Researcher: The target is an acyl carrier protein from Flavobacteriaceae: MKEQLIAIVKEALELENENVSLTDHLSSYESWDSLGRLSLMALIDESFDIQLSDEEFNSFETIEDLHKALVAKKQ

The starting binder is a nanobody, numbered sequentially along its chain: QVQLVESGGGLVQPGGSLRLSCAASGFTLSRYFASWVRQAPGEGFEWVSSIYRNGRTRDGDSAKGRFTTSRDDAKNTLYLQMSNLQPEDTGVYYCATFSLTPSGRLRISWGQGTQVTVSS

Co-folded model of the target and the binder:
């Protein structure tokens, strides 16, 4: 799941040529705008079959926060 | 051919209501995450409201409490019901679907857009 999530974040936020780590703050990316966030929501739905709530999505600061939430929902 | 066609835009007074439609052809709309996105002149795209593949919806900050996205699977059509419209809601409203290609790339399919103008 971790590697797949990083790939999805890179694709949604157009970061394919950059090093991306779980501790990166999502808001630090210039591509973290309305369309980038929307793309990430869409790819999580397609790849993991997880529909995050507004509260959940707005609570994440890092990719690690997101990863932990996805792991918890798959259990 | 895969196609999305928006309609229902127009001129309304502040406080008014509009219902936008997005007719999909060439594919099954409910198989994809779908969203309404808008753009005001000189601005970037703004998320309005989305529907997950399972029918659950999420609203962007500007739409929360005022706009409702729905999907009619029999008509293969996405809707946006807008209420209490304000001048700030003026813009071109697009319907879009989001997916991964087999090679793992993001694909966004866009409609042509429909103009919404809120003015007295």
């Amino acid at each position: 799941m971790k590697e797949q999530l990083i790939a999805i974040v890179k694709e949604a936020l157009e970061l394919e040529n950059e090093n991306v780590s779980l501790t990166d703050h999502l808001s630090s990316y210039e591509s973290w705008d309305s369309l980038g966030r929307l793309s990430l929501m869409a790819l999580i739905d397609e790849s993991f079959d997880i529909q995050l709530s507004d509260e959940e999505f707005n609570s994440f600061e890092t990719i690690e926060d997101l990863h932990k939430a996805l792991v918890a929902k798959k259990q | 051919q895969v196609q999305l066609v928006e309609s229902g835009g127009g001129l309304v007074q502040p406080g008014g209501s509009l219902r936008l439609s997005c007719a999909a052809s060439g594919f099954t709309l409910s198989r994809y995450f779908a969203s309404w996105v808008r753009q005001a002149p000189g601005e970037g795209f703004e998320w309005v409201s989305s529907i997950y593949r399972n029918g659950r919806t999420r609203d962007g900050d500007s739409a929360k409490g005022r706009f409702t996205t729905s999907r009619d699977d029999a008509k293969n059509t996405l809707y946006l019901q807008m209420s209490n419209l304000q001048p700030e809601d003026t813009g071109v409203y697009y319907c879009a679907t989001f997916s991964l290609t087999p090679s793992g790339r993001l694909r966004i399919s866009w409609g042509q857009g429909t103009q919404v103008t809120v003015s007295s």

How does it sit?

Modeller: All structures and binding outcomes here are computed, not measured. The binder's F33, W47 and F98 gather around target L38, on a largely nonpolar helical face. CDR2 reaches target D45 and the loop from D49 to L52. In CDR3, L100 and L106 touch target L43, while R105 pairs with target E11. Each variant is compared with the incumbent, the best design so far.

Researcher: Is L106S, in CDR3, a stronger binder?

Modeller: No, it's predicted to be weaker. Serine keeps target L43 and hydrogen-bonds to E46, but gives up leucine's packing and backbone hydrogen bond with E11. Binder L100 also loses its backbone bond to E46. The larger, nonpolar side chain probably seats this loop better.

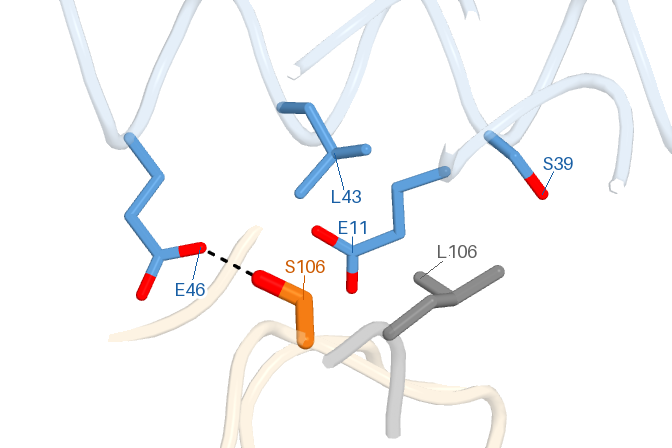
L106S beside target E11, S39, L43 and E46, with the old side chain gray, the new one orange and target residues blue. Dashes in these pictures mark polar contacts in a single prediction; the discussion ignores those that don't recur across predictions.

Researcher: Is G104H, in the same loop, worse than the incumbent?

Modeller: No, they're predicted to be comparable. Glycine and histidine both only graze target E11, so the ring seems to add little. The starting design stays.

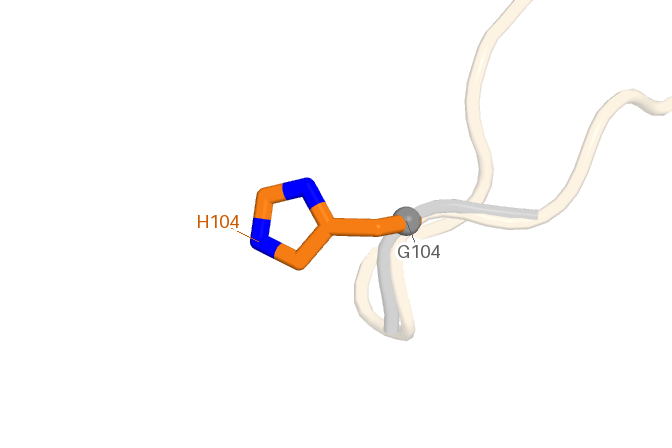
G104H, with no target residue close enough to draw.

Researcher: What would you anticipate from Y52F, in CDR2?

Modeller: A predicted improvement, making it the incumbent. Removing the hydroxyl costs a hydrogen bond to the backbone of target L52, but the ring keeps D45 and Q51 and gains M41. Nearby, binder R58 trades its salt bridge with target D54 for a bond to the Q51 backbone. A plain ring may settle better against the nonpolar methionine.

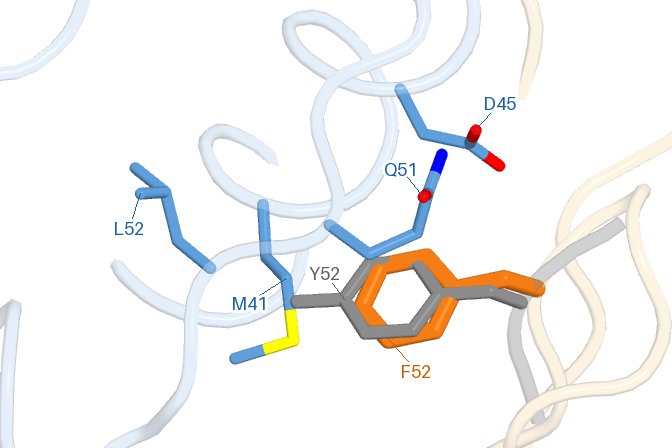
Y52F with target M41, D45, Q51 and L52.

Researcher: Would F33W in CDR1, together with F52L, bind weaker or stronger?

Modeller: Much weaker, the predictions say. Tryptophan keeps target L38, M41 and A42 and adds D45, but leucine retains only Q51. Binder R53 also loses part of its hold on D45. Crowding at 33 or an underfilled site at 52 could be responsible.

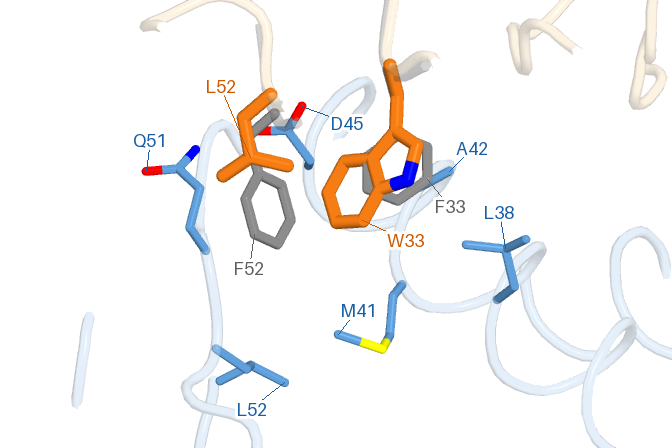
F33W and F52L with target L38, M41, A42, D45, Q51 and L52.

Researcher: Is L100Y with I108H, both in CDR3, a stronger binder?

Modeller: No, the pair is predicted to be weaker. Tyrosine keeps target L43 and packs against E46, while histidine, like isoleucine, only brushes S39. Elsewhere, binder F52 loses target M41 and F98 loses L35. The new rings may shift the fit, though neither can be singled out.

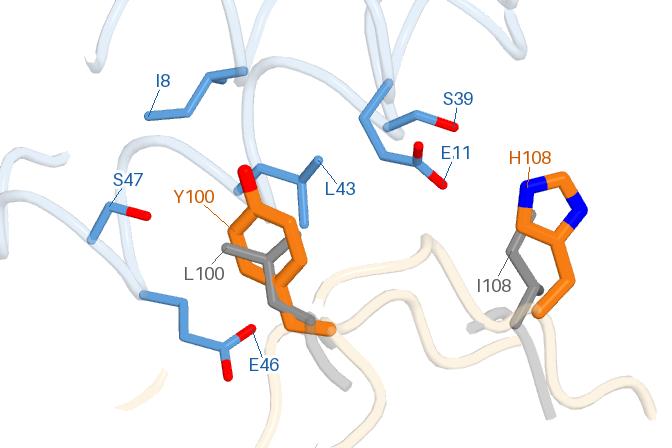
L100Y and I108H with target I8, E11, S39, L43, E46 and S47.

Researcher: Is Y32R in CDR1, with R56Q in CDR2, worse than the incumbent?

Modeller: No, it's predicted to be better, and both substitutions carry forward. Position 32 has no lasting target contact either way. R56 has none in the design it replaces, whereas glutamine packs against target Q51. That contact may help, as might a positive charge at 32 near an acidic target, but the effects can't be separated.

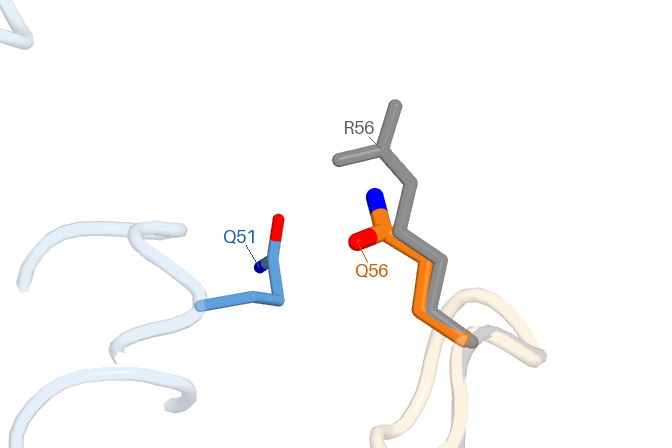
R56Q with target Q51.

Researcher: What do you expect from F98Y, in CDR3?

Modeller: Essentially no change in predicted binding, so F98 stays. Tyrosine still covers target L38, S39 and A42, although both it and binder W110 let go of L35. Keeping an aromatic ring on the helix appears sufficient.

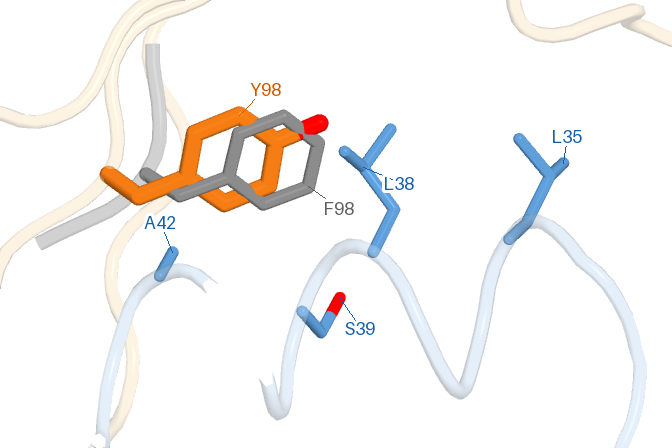
F98Y with target L35, L38, S39 and A42.

Researcher: Would F52Y with L100R bind weaker or stronger?

Modeller: Far weaker, by prediction. Tyrosine regains the backbone bond to target L52 but loses M41, and binder Q56 comes off Q51. Arginine forms salt bridges with target E11 and E46 while abandoning L43 and the backbone bond to E46. Both exchange nonpolar packing for polar contacts, and either could be costly.

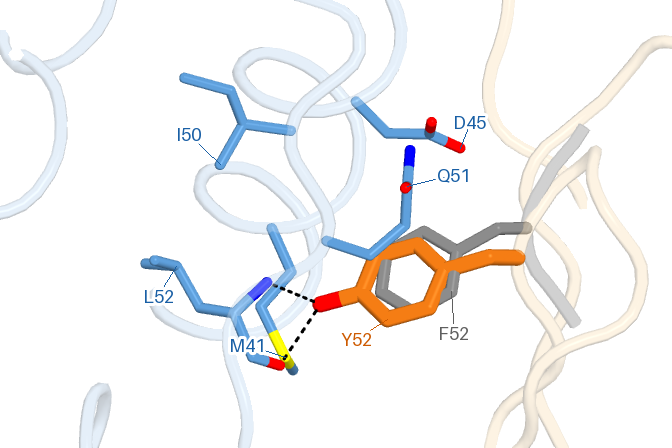
F52Y with target M41, D45, I50, Q51 and L52.

Researcher: Is S35T in CDR1, with T101D in CDR3, a stronger binder?

Modeller: Yes, it's predicted to be stronger and becomes the incumbent. Threonine touches target L38 less than serine does, and neither residue at 101 holds a steady contact. The contacts don't explain this gain.

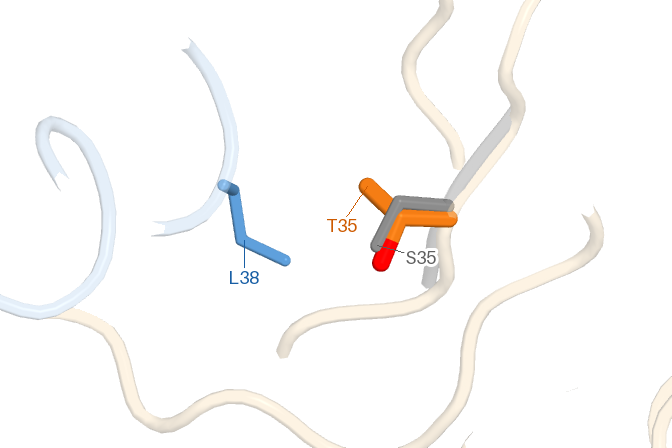
S35T with target L38.

Researcher: Is F98E worse than the incumbent?

Modeller: Yes, far worse in the predictions. Glutamate hydrogen-bonds to target S39 but leaves L35, L38 and A42, and binder W110 also loses L35. Since tyrosine gives up L35 with little effect, the likelier causes are uncovering L38 and A42 and putting a charge on this nonpolar patch.

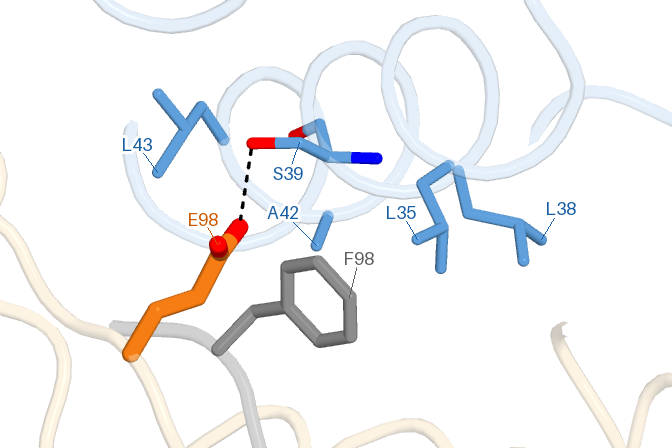
F98E with target L35, L38, S39, A42 and L43.

Researcher: What would you anticipate from R31S, in CDR1?

Modeller: Essentially no predicted change. Neither side chain engages the target steadily, so this charge seems dispensable. The incumbent stays.

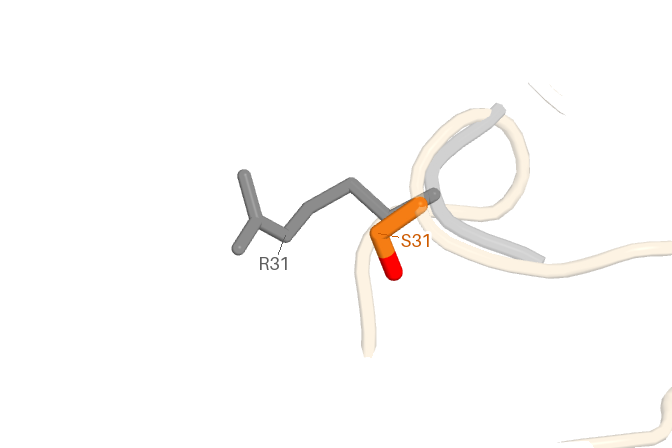
R31S, with no target residue near enough to show.

Researcher: Would F52L with G104Y bind weaker or stronger?

Modeller: Much weaker, most likely, going by the model. Leucine keeps target D45 and Q51 but misses M41, while tyrosine only skims Q4 and E11. Binder Q56 loses Q51, and L100 its backbone bond to E46. With histidine tolerated at 104, I suspect leucine, though it isn't isolated.

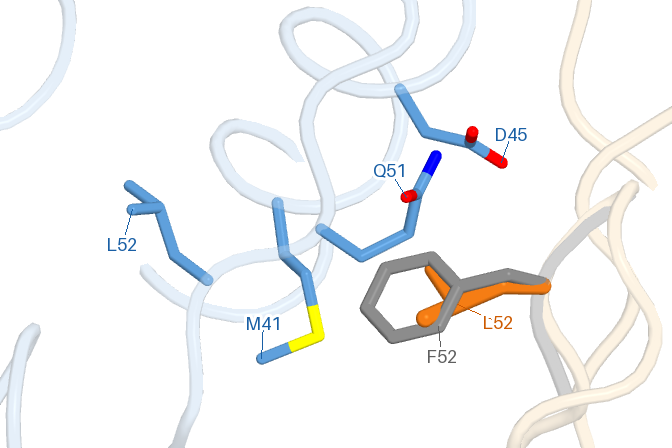
F52L with target M41, D45, Q51 and L52.

Researcher: Is R53K, in CDR2, a stronger binder?

Modeller: No, it's predicted to be weaker despite keeping the charge. Arginine forms salt bridges with target D45 and D49 and hydrogen-bonds to the D45 backbone. Lysine loses these and pairs with E46 instead, though its own backbone still bonds to D45. Arginine's broad guanidinium group probably serves several partners in a way one amine cannot.

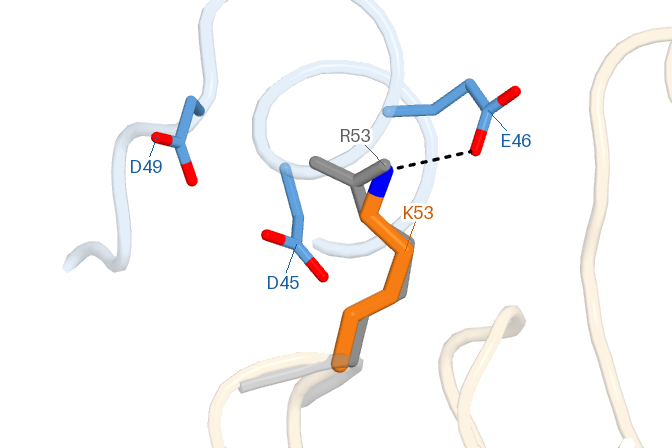
R53K with target D45, E46 and D49.

Researcher: Is N54K with R58E, both in CDR2, worse than the incumbent?

Modeller: No, their predicted binding is comparable, and the incumbent stays. Lysine trades asparagine's hydrogen bond with target Q51 for a salt bridge with D49. Glutamate keeps S53 and bonds to the backbone of D54 instead of Q51 and L52. This loop seems to accept alternative polar partners.

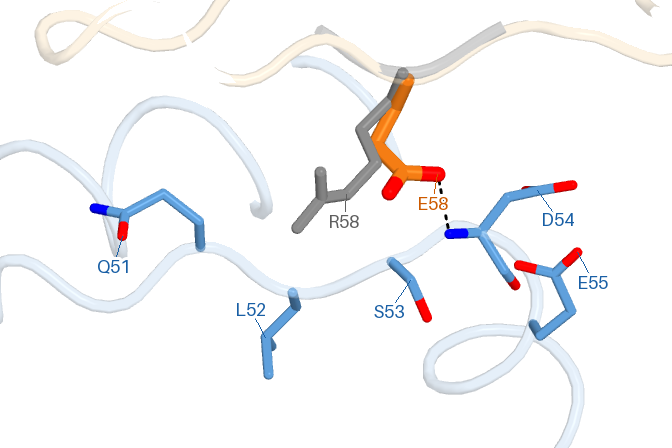
R58E with target Q51, L52, S53, D54 and E55.

Researcher: What do you expect from S50R in CDR2, with I108E?

Modeller: A large predicted decline. Serine hardly reaches target L38, whereas arginine presses against it and pairs with D54. Glutamate at 108 still only grazes S39. A bulky charge beside L38 may cost more than the salt bridge returns, or the added acid may be unwelcome near an acidic target.

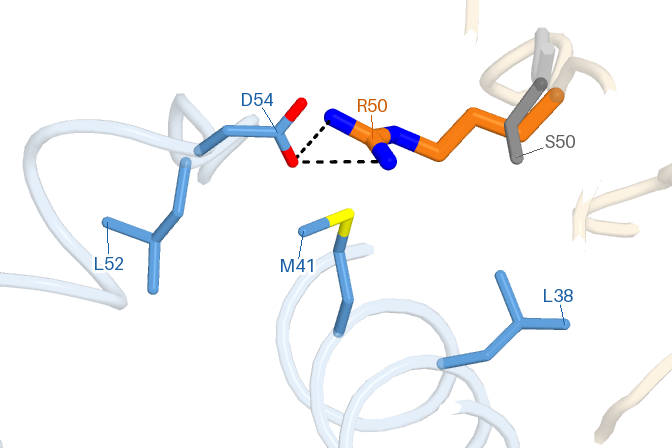
S50R with target L38, M41, L52 and D54.

Researcher: Would F52Y alone bind weaker or stronger?

Modeller: Far weaker, according to the predictions. The hydroxyl bonds to the backbone of target L52, but the ring loses M41, and binder Q56 and R58 lose contacts with Q51. This isolates the hydroxyl, which seems to pull the ring and its neighbours out of a better arrangement.

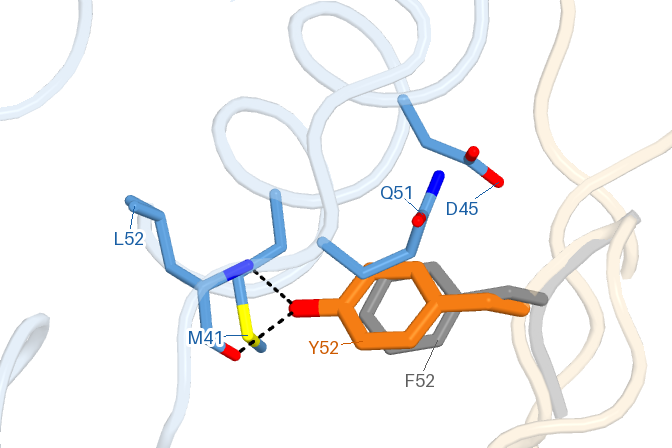
F52Y with target M41, D45, Q51 and L52.

Researcher: Is N54R with R58T a stronger binder?

Modeller: No, it's predicted to bind about as well, so neither is kept. Arginine leaves target Q51 to pair with D49. Threonine gives up contacts with Q51, L52 and S53 but touches M41 and bonds to the D54 backbone. Again the exchanges appear to balance.

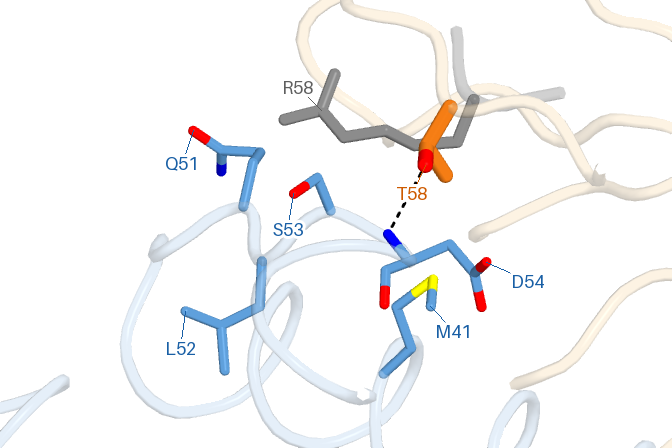
R58T with target M41, Q51, L52, S53 and D54.

Researcher: Is T35S with F52Y worse than the incumbent?

Modeller: Yes, predicted to be far worse. Serine packs against target L38 again, but tyrosine once more trades M41 for the L52 backbone, and neighbouring contacts with Q51 fall away. F52Y alone causes a large drop too, so this says little about serine.

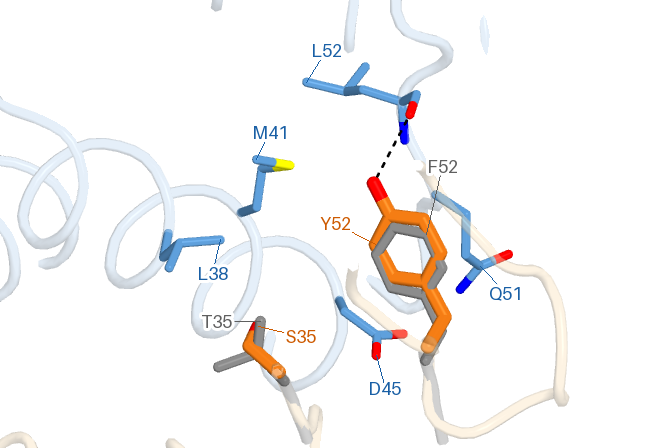
F52Y and T35S with target L38, M41, D45, Q51 and L52.

Researcher: Which design is best overall?

Modeller: The one carrying Y32R, S35T, Y52F, R56Q and T101D: QVQLVESGGGLVQPGGSLRLSCAASGFTLSRRFATWVRQAPGEGFEWVSSIFRNGQTRDGDSAKGRFTTSRDDAKNTLYLQMSNLQPEDTGVYYCATFSLDPSGRLRISWGQGTQVTVSS

It is predicted to bind far better than the start, with a confidently modelled interface.

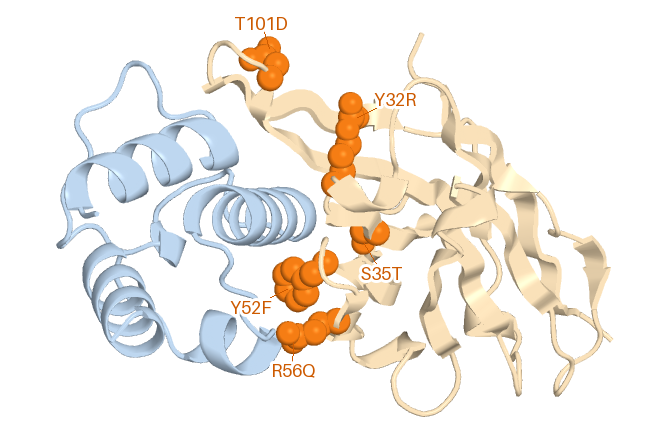
The final complex, target pale blue and binder pale orange, with side chains that differ from the start as orange spheres.

Researcher: What does this target want from a binder?

Modeller: The predictions favor aromatic cover for target L38, M41 and A42, supplied by binder F33, W47, F52 and F98. Position 52 does best with phenylalanine, while 98 also accepts tyrosine. They favor arginine at 53, spanning target D45 and D49, and retaining the leucines at 100 and 106 against L43, with R105 paired to E11. Positions 31 and 104 look tolerant, as do 54 and 58 when changed together to other polar residues.

They disfavor tyrosine, and probably leucine, at 52, glutamate at 98, lysine at 53 and serine at 106. Bulky charge at 50 is suspect too. Acidic as this target is, a new salt bridge or hydrogen bond is not predicted to make up for lost nonpolar packing.